# Side-chain replacements in a minibinder against acyl-CoA thioesterase

The target is a bacterial acyl-CoA thioesterase.

Target sequence: MPTSSTTTVRVRYAETDQAGMAHHSAFLPWFEVGRVELLRALGKPYQEFEAEGVHFPVREAFCRYWMPARFDDELLITTTIEEVGGASTRFGYRITRASDATLLAEGHTQHACVDNQGKIKRLPPEMKQLLRHES

Starting binder: MKRFITIDGVPVNITFGRNDNGNPKMVARIFFDGEERAVLIMEKEPKSMEVTVIFPPGSLDFFAILAWISRHLDEFERVFEEYIAAS

In silico complex, binder last:
Amino acid sequence: MPTSSTTTVRVRYAETDQAGMAHHSAFLPWFEVGRVELLRALGKPYQEFEAEGVHFPVREAFCRYWMPARFDDELLITTTIEEVGGASTRFGYRITRASDATLLAEGHTQHACVDNQGKIKRLPPEMKQLLRHES
Amino acid sequence: MKRFITIDGVPVNITFGRNDNGNPKMVARIFFDGEERAVLIMEKEPKSMEVTVIFPPGSLDFFAILAWISRHLDEFERVFEEYIAAS
């Protein structure tokens, strides 16, 4: 079973236009929220990876927008680890409105695994096992 | 069709066309300090808008560039929608 978690955000005015609608530009930061919280739920937050010299810069981000969110909507961000490579990871995202389960956006991000100098780094075996949710 | 524009003072080379499904597509190559640092792709599907951002290998500015793209995504979309309406 792929590793996944769900977190919530509430849409704020800063994320909306004058009509109170949040469009394409808000969804990529929400993907980041989901990814950060998924790692926290696994018990190894982003900062612990970084303290061990492992970083995950984004190489590609994709978002398919179906419908806008509205000010004060509660959104469910479901984040899934779709692939764990030797020196890469891929996260998938679905964002739904909590009140009616409407799918607002979905997508993925592709990440390289790099060291403190930005050079490609293989994921340590224990980190691969954690991300794959394996024993 | 090709266009050269600036957004917030940043040079952008845009190519309009169609994707493999025959739907409108915009490819925006974004230049910081004279170098291509990101590629933004927008595709207008019948019921959705699809946005892809690709960072060339070796780019280390991706956080700042992604934030900049997010702040200006409405402008990129407006340029794309103007092309769609005119074609």

Nothing here is measured at the bench: all structures and binding effects are a model's predictions.

## E50→R

What does reversing a binder charge with E50→R do? Predicted affinity stays about level, and the starting design remains the baseline. On the binder's interface strand, E50 lies against target F62 and forms a salt bridge with target R64. Arginine keeps the first contact but puts a positive charge beside R64. Binder E45 takes over the bridge, which may compensate.

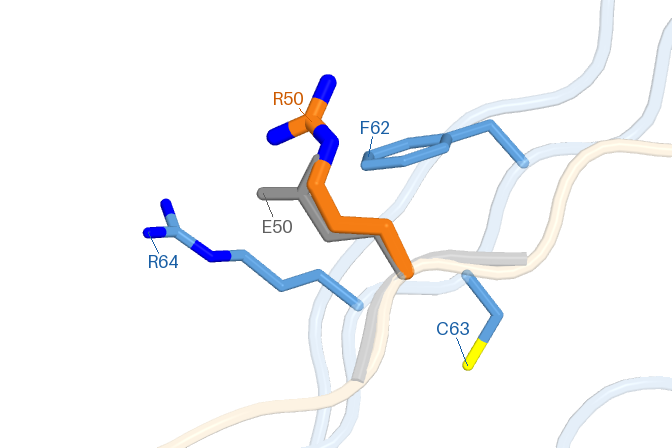
E50→R beside target F62, C63 and R64, with the old side chain gray, the new one orange and target residues blue. The close-ups each come from a single predicted structure, whose polar contacts are dashed; the text counts only contacts that most of the models share.

## V53→P + F62→K

How does the binder fare with V53→P + F62→K? It is far less likely to bind, by the model. In the baseline, V53 makes a backbone hydrogen bond with target A61, and the binder's helix residue F62 rests on target P57. The variant cannot be placed reliably. Proline lacks a backbone NH and may disrupt strand pairing, though the lysine could also contribute.

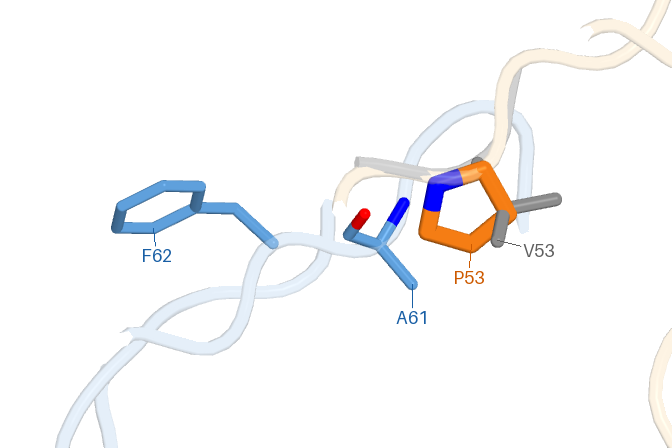
V53→P near target A61 and F62, with the variant laid onto the baseline's pose.

## F62→I

Does F62→I in the binder's helix matter? Predicted binding hardly changes, so the baseline stays. The ring's packing against target P57 gives way to glancing contact with P57, V58 and R59, suggesting that an aromatic side chain is dispensable here.

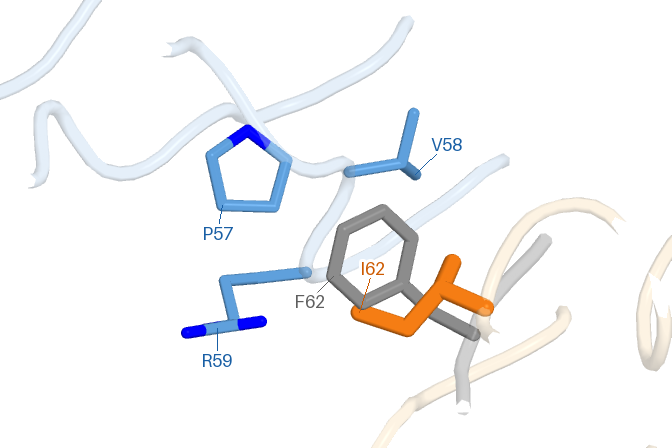
Binder F62→I beside target P57, V58 and R59.

## M49→L

What follows from M49→L in the binder's strand? Predicted affinity is higher, and this variant becomes the baseline. Like methionine, leucine sits against target H24 and makes a backbone hydrogen bond with target Y65, but it also packs against Y65. Its branched, less flexible side chain probably fits these two rings more snugly.

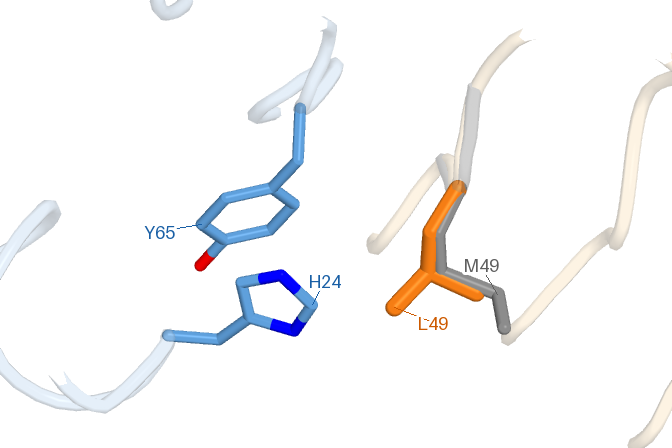
M49→L with target H24 and Y65.

## L66→G + E77→R

Do the helix replacements L66→G + E77→R alter the prediction? Modelled affinity is much the same, and neither is kept. Glycine gives up a faint contact with target L28. Arginine lies against target H24 in place of glutamate's hydrogen bond, while binder L49 loses its contact with H24. That hydrogen bond appears not to be essential.

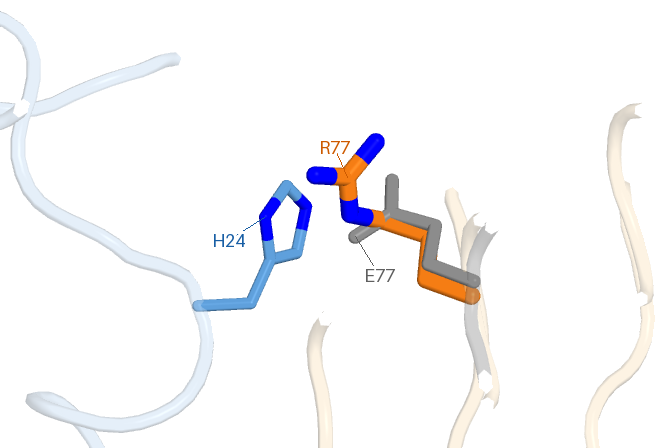
E77→R next to target H24.

## K47→Y + E50→R

What happens with K47→Y + E50→R? There is no clear predicted gain or loss, and the baseline stands. In a binder loop, K47 leans on target W66, whereas tyrosine only grazes Y65 and W66. Binder R50 again brings like charge near target R64, and binder E45 again supplies a salt bridge that may offset it.

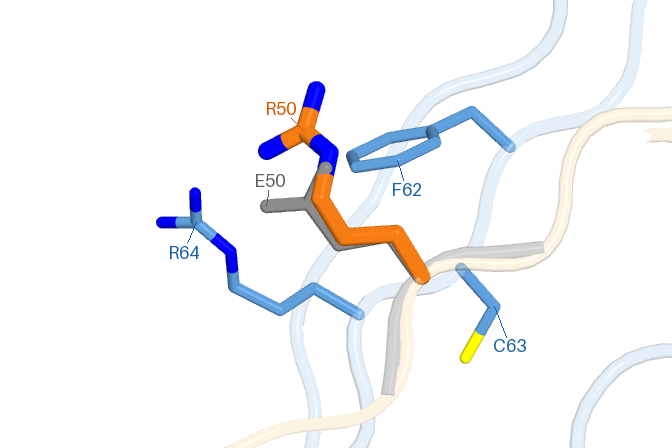
E50→R with target F62, C63 and R64.

## V53→K + D74→H

How does V53→K + D74→H compare with the baseline? The pair is predicted to impair binding. The binder loses both the backbone bond from V53 to target A61 and the hydrogen bond from helix residue D74 to target H23. The pose shifts, with binder K47 leaving target W66 for H24 and Y65. Either lost bond could underlie the decline.

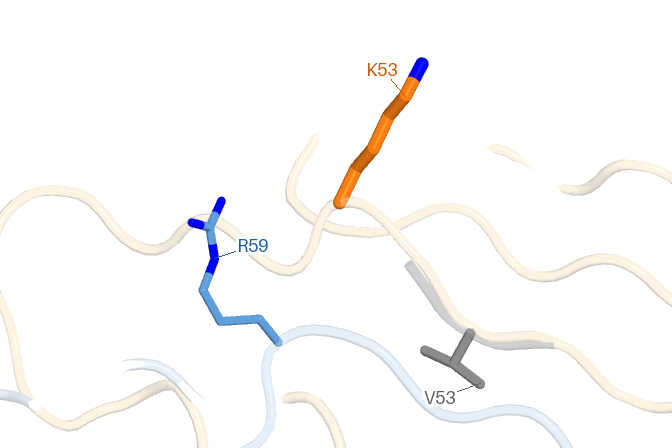
V53→K near target R59, with the old binder laid onto the new pose.

## S48→I + T52→D

What comes of the strand replacements S48→I + T52→D? The result is a large predicted loss. Binder T52 lies against target E60, so aspartate there brings two negative charges together, a plausible source of repulsion. In the shifted pose, position 48 contacts target F62 and R64 instead of R64 and W66, and binder L49 loses its backbone bond to target Y65. The effects of the two replacements cannot be separated.

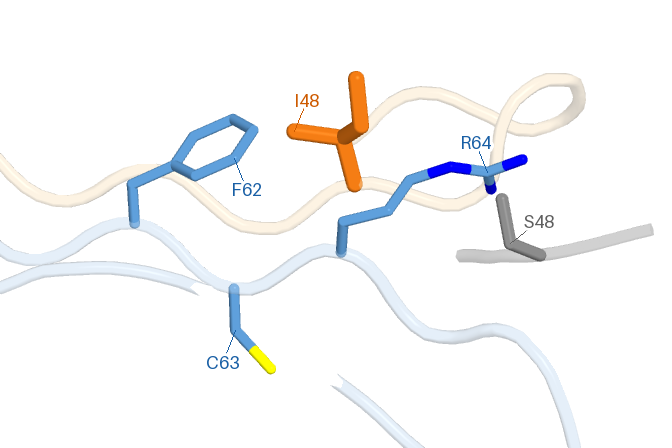
S48→I by target F62, C63 and R64, with the old binder laid onto the new pose.

## S48→T + W68→Y

Does S48→T + W68→Y make a difference? By the model, the variant is about as likely to bind, and it is not carried forward. Threonine, small and polar like serine, preserves the contacts with target R64 and W66 and adds Y65. Neither aromatic residue at binder helix position 68 touches the target consistently.

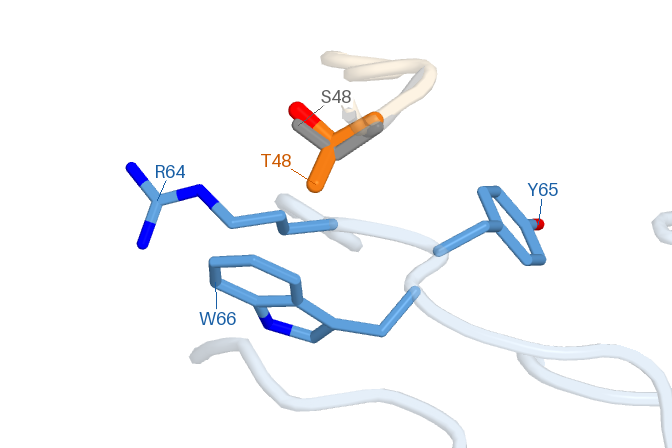
S48→T alongside target R64, Y65 and W66.

## V53→D + E77→Q

Where does V53→D + E77→Q leave the binder? Predicted affinity is much lower. The pose shifts, and the backbone at position 53 pairs with target R59 instead of A61. Glutamine only brushes target H24, to which E77 makes a hydrogen bond. Since an earlier variant tolerates losing that bond, the likelier cause is aspartate, which is charged and poorly suited to strands.

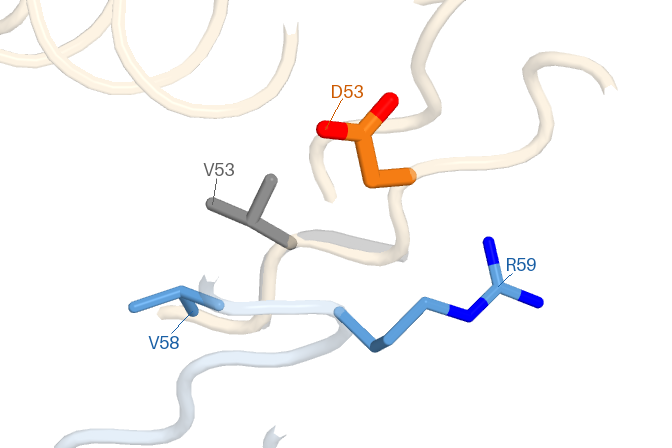
V53→D near target V58 and R59, with the old binder laid onto the new pose.

## K47→G + L73→V

What is the effect of shortening two side chains with K47→G + L73→V? The model makes this variant less likely to bind. Glycine has no side chain to lay against target W66 and may loosen the loop. In the helix, valine still reaches target H24 and S25, though perhaps less snugly than leucine. Either replacement could be responsible.

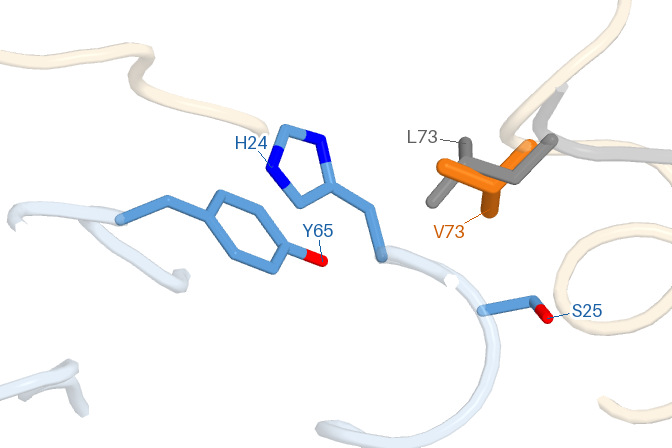
L73→V with target H24, S25 and Y65.

## V51→W + V53→K

How does the strand respond to V51→W + V53→K? Together they are predicted to impair binding severely. The baseline's two valines make backbone bonds with target C63 and A61, and V51 also touches target Y65. No dependable pose emerges for the variant, so it is only an inference that a bulky ring and a charge disturb this pairing.

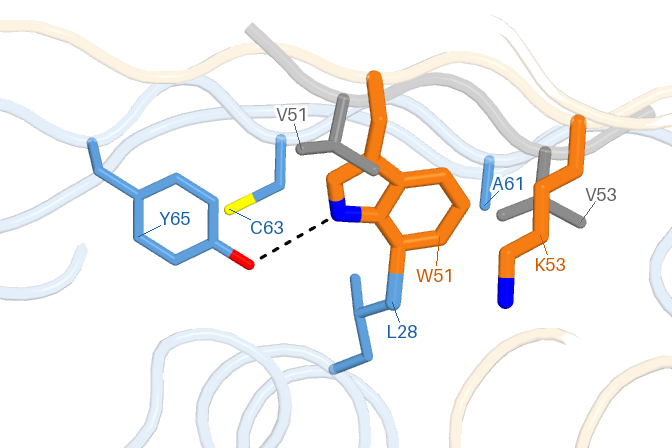
V51→W + V53→K with target L28, A61, C63 and Y65.

## V53→I + F63→N

What does the model make of V53→I + F63→N? It predicts a gain in binding, and both replacements enter the baseline. Isoleucine retains the backbone bond to target A61, while binder helix position 63 has no lasting target contact before or after. The contacts do not explain the gain. A slightly larger, strand-favoring hydrophobic residue may fill space better, but neither replacement is tested alone.

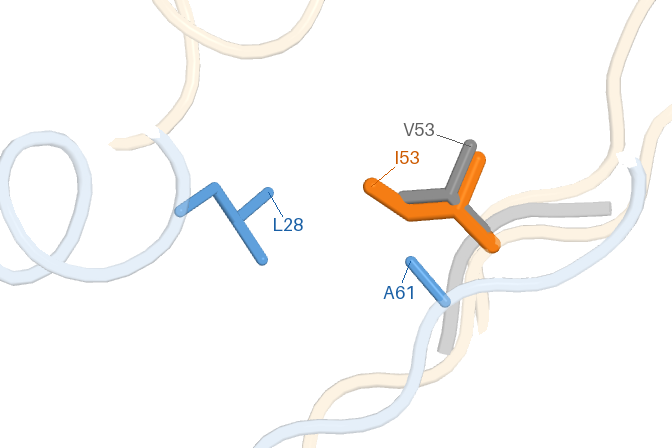
V53→I beside target L28 and A61.

## V51→L + F62→A

How does the binder do with V51→L + F62→A? This pair is predicted to improve binding and joins the baseline. Leucine keeps the backbone bond to target C63 and the contact with Y65. Binder F62 rests on target P57 and R59, whereas alanine meets V58, and binder N63 now forms a hydrogen bond to that residue's backbone. Removing the ring may let the helix settle closer, although leucine may contribute too.

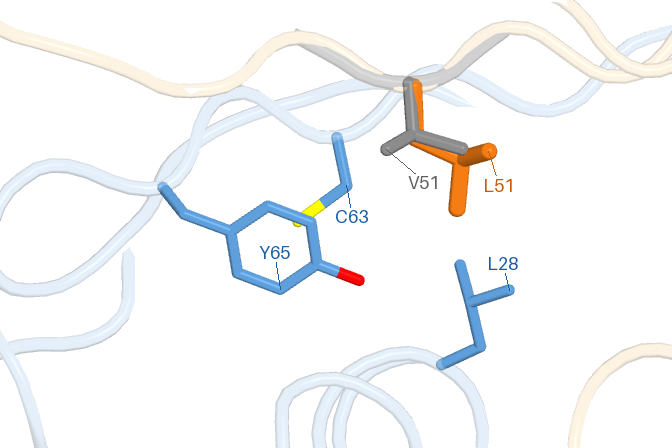
V51→L among target L28, C63 and Y65.

## K47→A

Does K47→A in the binder's loop change anything? Predicted affinity holds roughly steady, and the baseline keeps lysine. Alanine still contacts target W66, which suggests that neither lysine's length nor its charge is needed there.

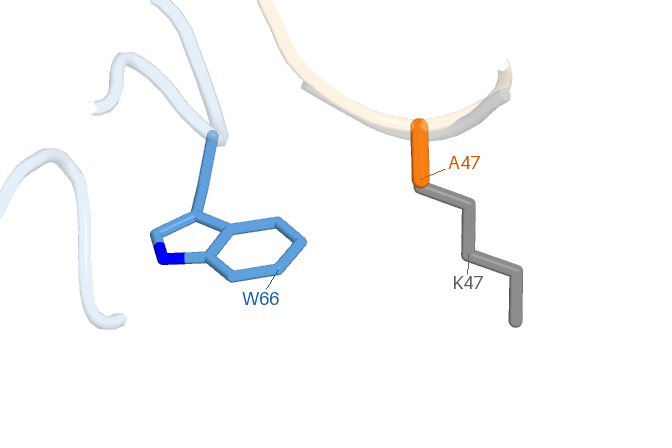
K47→A against target W66.

## P56→W + S70→M

What results from P56→W + S70→M? Binding is predicted to be about the same, leaving the baseline in place. Tryptophan in the binder's loop loses proline's light contact with target R59. In the helix, methionine packs against target S25, L28 and P29, which serine only skims. However, binder A62, N63 and L66 all lose their contacts with target V58, possibly cancelling any benefit.

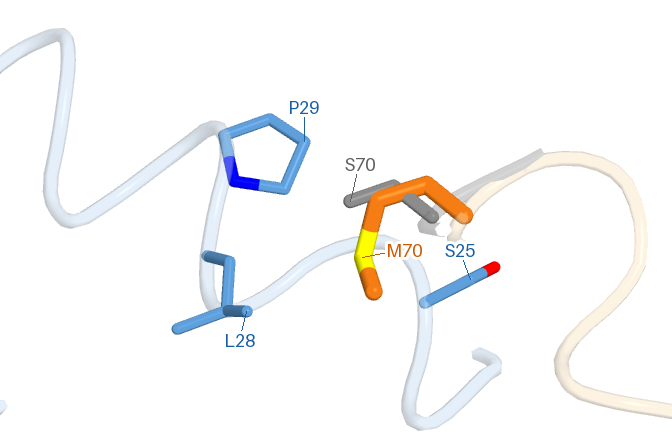
S70→M facing target S25, L28 and P29.

## The resulting design and what the target favors

The best design carries M49→L + V51→L + V53→I + F62→A + F63→N, and its predicted affinity is far higher than that of the start.

Final sequence: MKRFITIDGVPVNITFGRNDNGNPKMVARIFFDGEERAVLIMEKEPKSLELTIIFPPGSLDANAILAWISRHLDEFERVFEEYIAAS

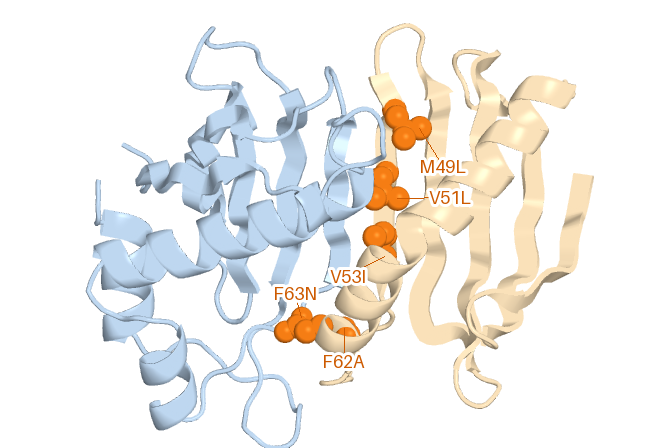
The final complex, with the target pale blue, the binder pale orange and side chains that differ from the start as orange spheres.

The predictions favor a binder strand whose positions 49, 51, 53 and 55 pair with the backbone of target Y65, C63, A61 and R59. Medium-sized hydrophobic side chains do best among those tried: leucine at 49 and 51 and isoleucine at 53, alongside the unchanged F55.

In the binder's helix, the favored design puts small A62 and polar N63 by target V58, L73 against H24 and S25, and D74 and E77 in hydrogen bonds with H23 and H24. Binder positions 47, 50 and 77 tolerate some changes of charge.

The predicted losses all come from paired replacements, so individual blame is uncertain. They argue against proline or a charge at binder position 53, and for caution with tryptophan at 51, an acid at 52 facing target E60, and glycine at 47 combined with valine at 73. Above all, the predictions favor keeping the paired strands in register.